Engineer: The target is a thioesterase superfamily protein from Desulfovibrionaceae. The site is a patch of beta strands and adjoining loops, and the binder is a nanobody.

Target sequence: MPEKYLEAVVHADQAVNPLLTTLGIEVLSAGEGQAVLRLPYDRKLLQGAGVVGGGVLATLADEAMAHAVLSTLNNGRVTATVDMSVRYLSPAGAGEDLRAEAVVIRRGSRVIFTRAEIVDSQGLAVASADASFLVSAKKDKA

Starting nanobody: QVQLQESGGGLVQPGGSLRLSCAASGTDLRLHAVGWYRQAPGKERELVASIAIANSTYYAESVEGRFTISRDNVKNTLYLQMNSLKPEDTAMYYCRDSTTNSWGQGTQVTVSS

Analyst: All structures and effects here come from computation, with no experimental measurement. Numbering is sequential along each chain, not an antibody scheme, and every substitution is in the nanobody.

Engineer: What does S50P/A54G do in CDR2? Ser50 hydrogen-bonds to the backbone of target Gln122, while Ala54 touches target Gln34 and Glu101, bonding to the latter through its backbone.

Analyst: It is predicted to diminish binding greatly, and no reliable complex emerges. Proline removes a hydroxyl and glycine loosens the loop, so either could be responsible.

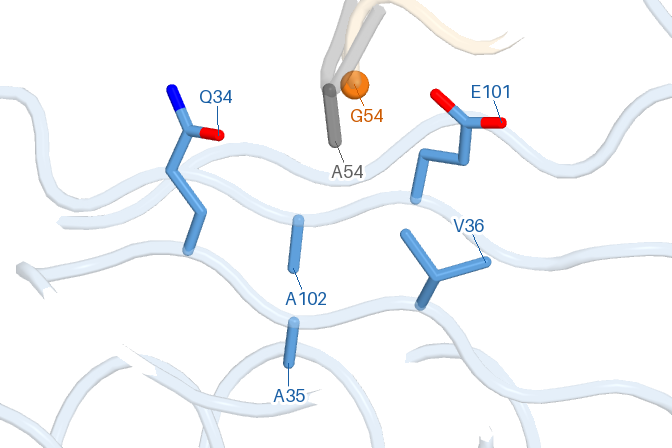
A54G overlaid on the parent pose near target Gln34 and Glu101, with the old side chain gray, the new orange and target residues blue. These views use one predicted model apiece and draw its polar contacts as dashes; the text goes by what most predictions agree on, which may be fewer bonds.

Engineer: And T99V in CDR3? Thr99 rests against target Glu117 and hydrogen-bonds to it.

Analyst: This is predicted to diminish binding sharply, leaving the pose uncertain. Valine has nearly threonine's shape, which suggests that the hydroxyl's bond to the carboxylate matters.

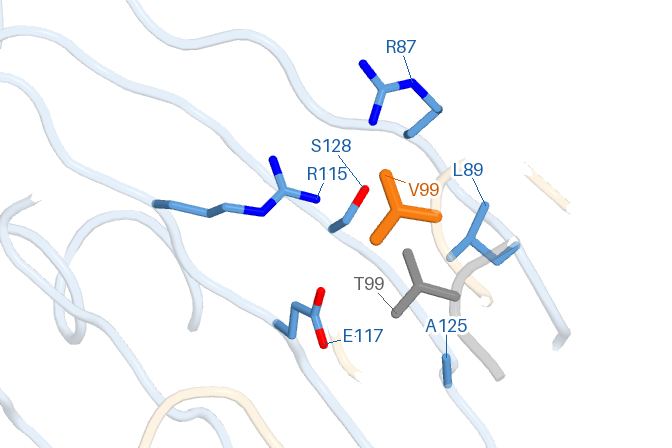
T99V near target Arg115, Glu117 and Ala125.

Engineer: S50T/I53A changes Ser50, the partner of target Gln122, and Ile53, which lies across target Glu101, Val103, Arg115, Ala116 and Glu117.

Analyst: The pair is predicted to diminish binding. The nanobody docks differently: Thr50 grazes target Gln34, while Ala53 touches target Val119 and bonds through its backbone to target Glu101. Losing isoleucine's broad contact may contribute.

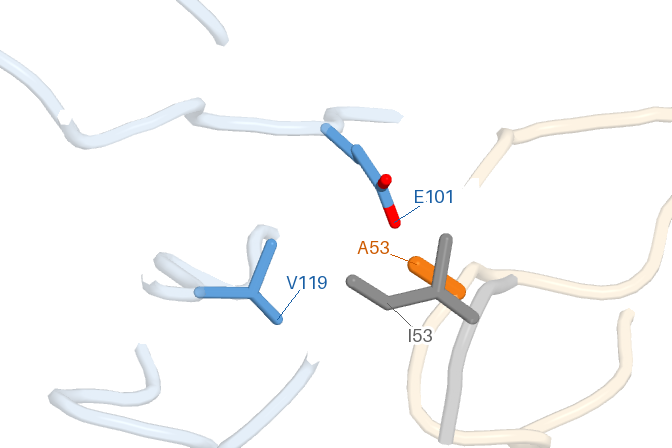
I53A near target Glu101 and Val119, with the old binder overlaid on the new pose.

Engineer: What about S98L? In CDR3, Ser98 touches target Leu124 and bonds to the backbone of target Ala125.

Analyst: Leucine is predicted to diminish binding severely, with no dependable pose. There is probably too little room so near the target's backbone.

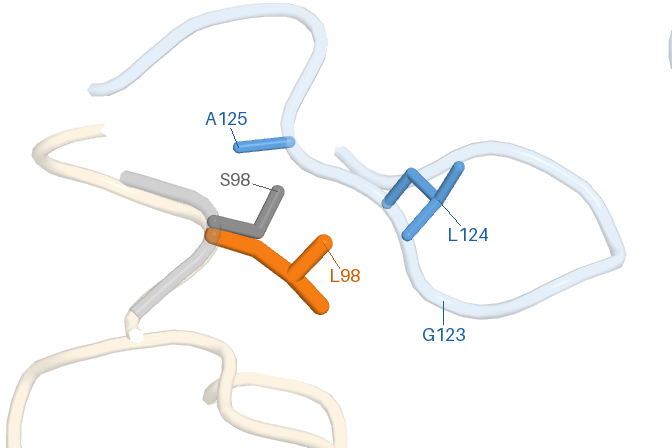
S98L overlaid on the parent pose beside target Leu124 and Ala125.

Engineer: L31R/I53G replaces the strand-spanning Ile53 and CDR1's Leu31, which touches target Arg115 and bonds to it through the backbone.

Analyst: Together they are predicted to diminish binding greatly, and the nanobody cannot be placed reliably. Arginine may repel target Arg115, and glycine offers no side chain for packing.

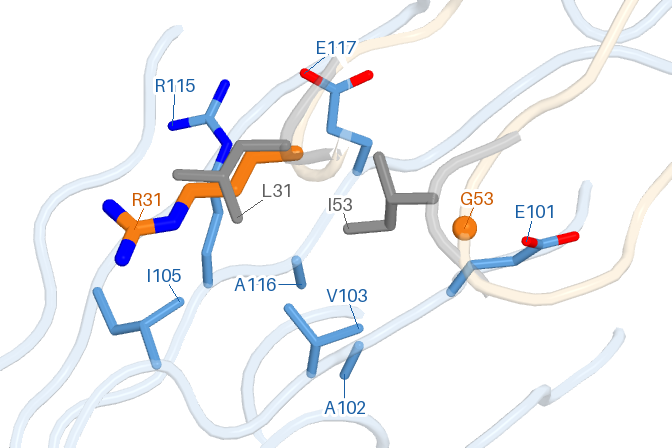
L31R/I53G overlaid on the parent pose near target Val103, Arg115 and Glu117.

Engineer: How does Y58R/S98G fare? CDR2's Tyr58 leans on target Gln122, and Ser98 meets target Leu124 and Ala125.

Analyst: It is predicted to boost binding and becomes the parent sequence. Arg58 touches target Ser121 and bonds to the backbones of target Asp120 and Ser121, despite the like charge of target Arg99 nearby. Gly98 bonds backbone to backbone with target Ala125.

Nanobody Tyr37 and Arg96 replace Ser50 in bonding to target Gln122. Nanobody Ser56 shifts its packing from target Arg99 to Val36, and nanobody Asn55 loses its bond to target Glu101. A closer fit to the target loop is plausible, but neither substitution can take sole credit.

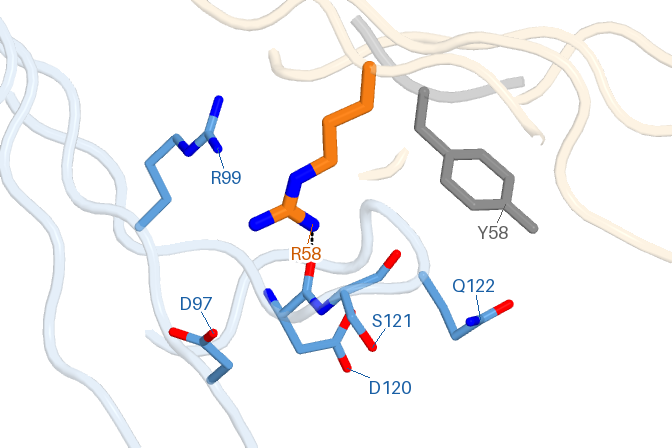
Y58R near target Arg99, Asp120, Ser121 and Gln122.

Engineer: Consider I53M/S56Y. Ile53 spans the strands, while Ser56 touches target Val36 and bonds to target Arg99 and Glu101.

Analyst: That variant is predicted to diminish binding. Met53 keeps isoleucine's contacts and adds target Ala102. Tyr56 reaches target Leu28, Val36 and Arg99 but lacks serine's bonds, and nanobody Arg58 releases target Asp120. The added bulk may displace CDR2.

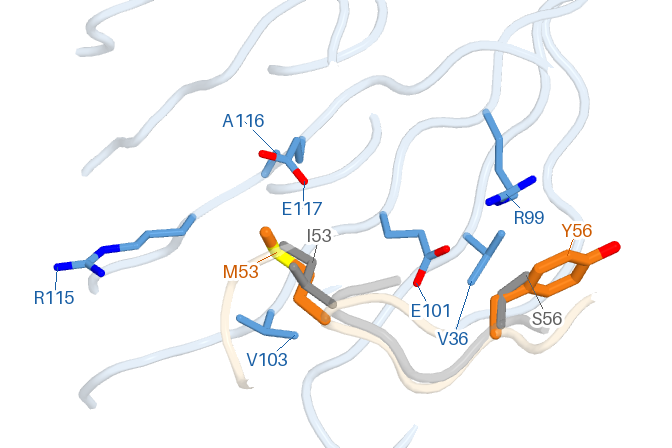
I53M/S56Y near target Val36, Arg99, Glu101 and Val103.

Engineer: And L31F/A54P? Leu31 touches target Arg115, and Ala54 sits against target Gln34 and Glu101.

Analyst: These are predicted to diminish binding drastically, yielding no trustworthy pose. Proline lacks the amide hydrogen that probably bonds to target Glu101, though phenylalanine's size could also interfere.

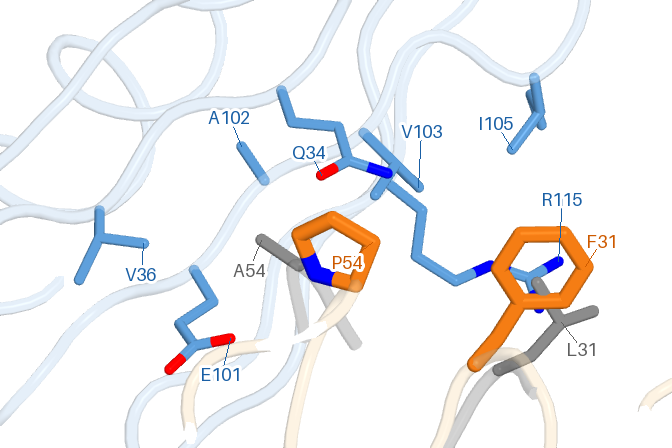
L31F/A54P overlaid on the parent pose near target Gln34, Glu101 and Arg115.

Engineer: L31H/N55D alters Leu31, against target Arg115, and Asn55, which only brushes target Gln34 and Glu101.

Analyst: It is predicted to diminish binding. His31 touches and hydrogen-bonds to target Arg115, Asp55 stays peripheral, and nanobody Ile53 loses target Val103. A negative charge near target Glu101 may be unfavorable.

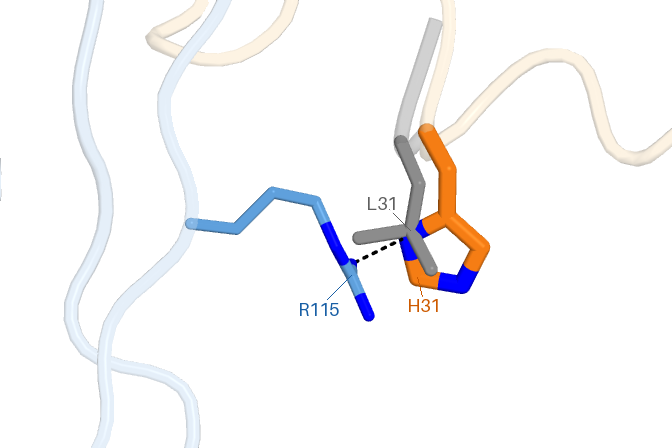
L31H beside target Arg115.

Engineer: What of A54V/N55T, changing both neighbors of target Gln34 and Glu101?

Analyst: This pair is predicted to diminish binding greatly. Val54 adds target Val36, Thr55 skims target Glu101, and Arg58 trades its bond to target Ser121 for one to Asp97. Nanobody Ile53 and Ser56 lose their packing against target Arg115 and Val36, respectively, so the branched residues may unseat their neighbors.

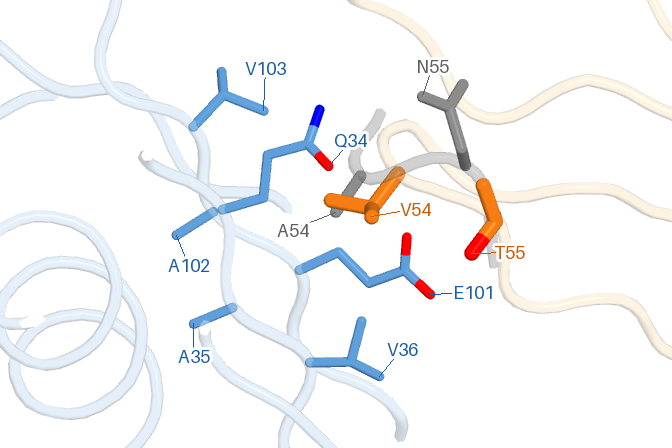
A54V/N55T near target Gln34, Val36 and Glu101.

Engineer: And G98V? Gly98 shares a backbone bond with target Ala125.

Analyst: Valine is predicted to diminish binding steeply, with no credible complex. As with leucine here, crowding is the likely cause.

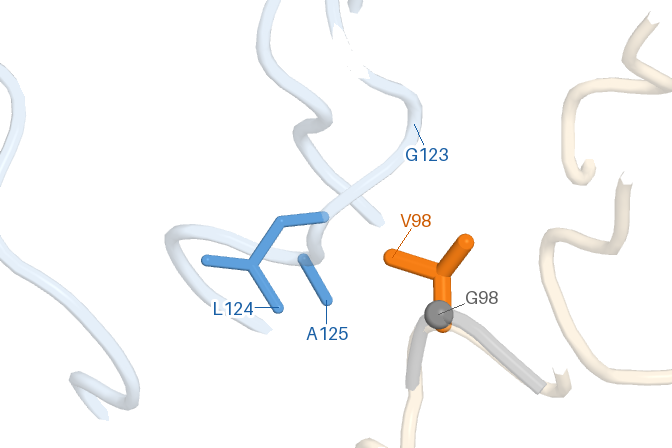
G98V overlaid on the parent pose near target Gly123, Leu124 and Ala125.

Engineer: S56T/T99S swaps two hydroxyl residues. Ser56 bonds to target Arg99 and Glu101, and Thr99 to target Glu117.

Analyst: Predicted binding is essentially unchanged, so the parent sequence stays. Thr56 still bonds to target Glu101 and Ser99 to target Glu117, suggesting that the hydroxyl matters more than the methyl at position 99.

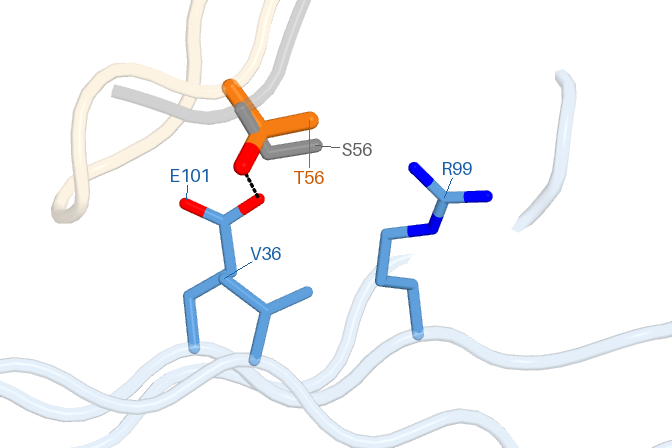
S56T near target Val36, Arg99 and Glu101.

Engineer: What about S56I/T99S, replacing the same two hydrogen-bonding residues?

Analyst: It is predicted to diminish binding sharply. Ser99 keeps its bond, but Ile56 touches only target Val36. The preceding variant shares T99S, which implicates isoleucine. It apparently gives up serine's bonds without fitting well enough to compensate.

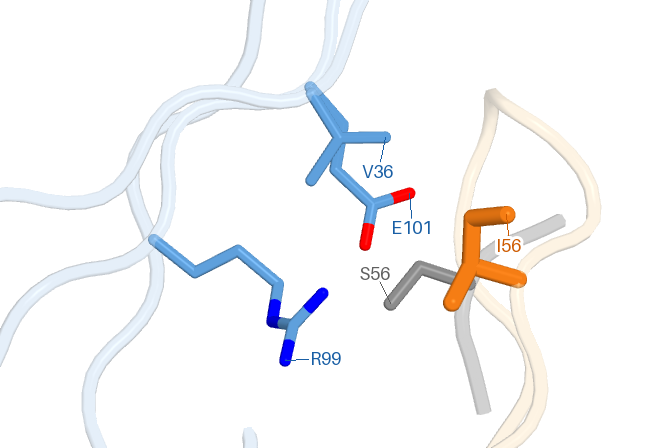
S56I near target Val36, Arg99 and Glu101.

Engineer: Take H32Y/R58S. CDR1's His32 grazes target Glu117, and Arg58 bonds to target Asp120 and Ser121.

Analyst: The combination is predicted to diminish binding severely, and the pose is unresolved. Serine is probably too short to replace arginine's bonds, although tyrosine may also crowd the interface.

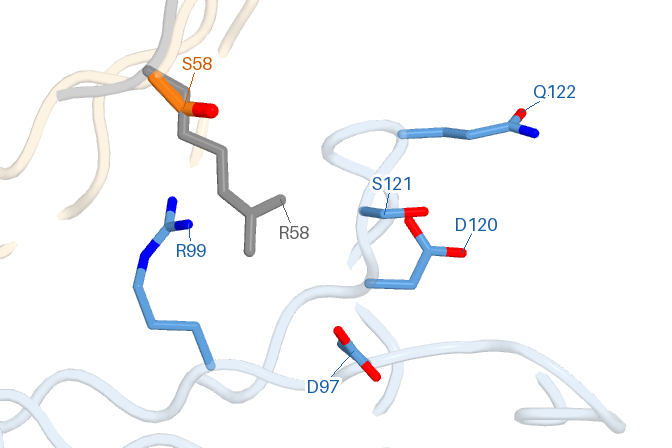
R58S near target Arg99, Asp120 and Ser121.

Engineer: And S56V? Ser56 touches target Val36 and bonds to target Arg99 and Glu101.

Analyst: Valine is predicted to boost binding, and this variant becomes the parent sequence. Val56 nestles against all three without hydrogen bonds. Elsewhere, nanobody Ala33 loses its bond to target Glu117, and Ala52 and Ile53 lose contact with target Glu101 and Ala116, respectively. Compact valine seems to fit where isoleucine and tyrosine are too large.

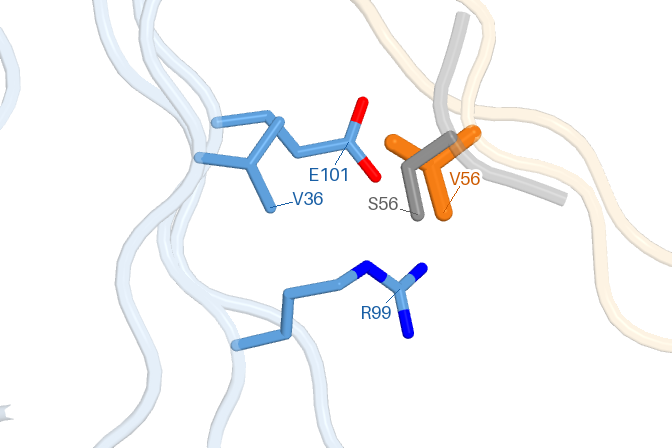
S56V near target Val36, Arg99 and Glu101.

Engineer: What does A33L/V56S do? CDR1's Ala33 lightly contacts target Glu117, Val119 and Gly123, while Val56 covers target Val36, Arg99 and Glu101.

Analyst: It is predicted to diminish binding greatly. Leu33 touches target Val119 and bonds through its backbone to target Glu117, while Ser56 bonds only to target Glu101. Nanobody Ala52 and Ile53 regain their lost contacts, but Leu31 and Thr99 stop packing against target Arg115 and Ala125, respectively. Removing valine probably explains part of the loss, and leucine may shift the neighboring loops.

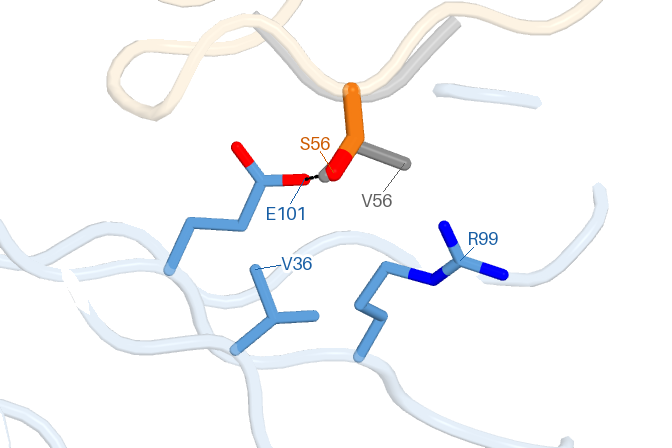
V56S near target Val36, Arg99 and Glu101.

Engineer: Which design comes out best overall?

Analyst: The one carrying S56V/Y58R/S98G, which has a confidently modelled interface and is predicted to bind better than the start.

Final sequence: QVQLQESGGGLVQPGGSLRLSCAASGTDLRLHAVGWYRQAPGKERELVASIAIANVTRYAESVEGRFTISRDNVKNTLYLQMNSLKPEDTAMYYCRDGTTNSWGQGTQVTVSS

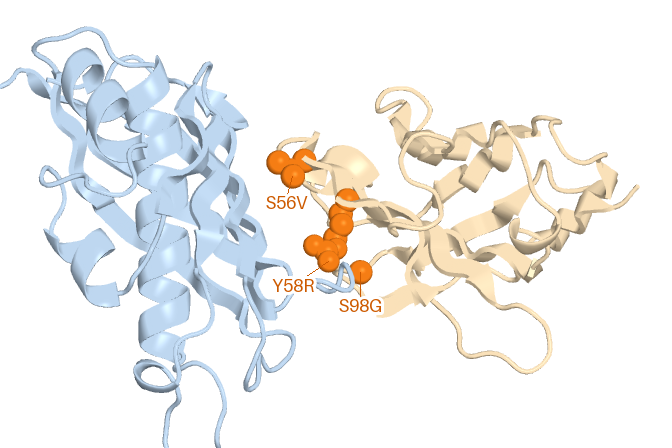
The final complex, with the target pale blue, the nanobody pale orange and the substituted side chains as orange spheres.

Engineer: What does this target want from a binder?

Analyst: The predictions favor moderately sized nonpolar side chains on the strands: Ile53 across target Glu101, Val103, Arg115 and Glu117, Val56 against target Val36, Arg99 and Glu101, and Leu31 on target Arg115. They also favor a small Ala54 whose backbone bonds to target Glu101, and a hydroxyl at nanobody position 99 for target Glu117.

Along the target loop, they prefer nanobody Arg58 and Gly98 together, meeting target Ser121 and Ala125, while framework Tyr37 and Leu47 hold target Gln122. They disfavor bulk at nanobody position 98, side chains larger than valine at 56 and loss of the hydroxyl at 99. Less certainly, because those substitutions come in pairs, they also argue against shrinking Ile53 or putting proline in CDR2.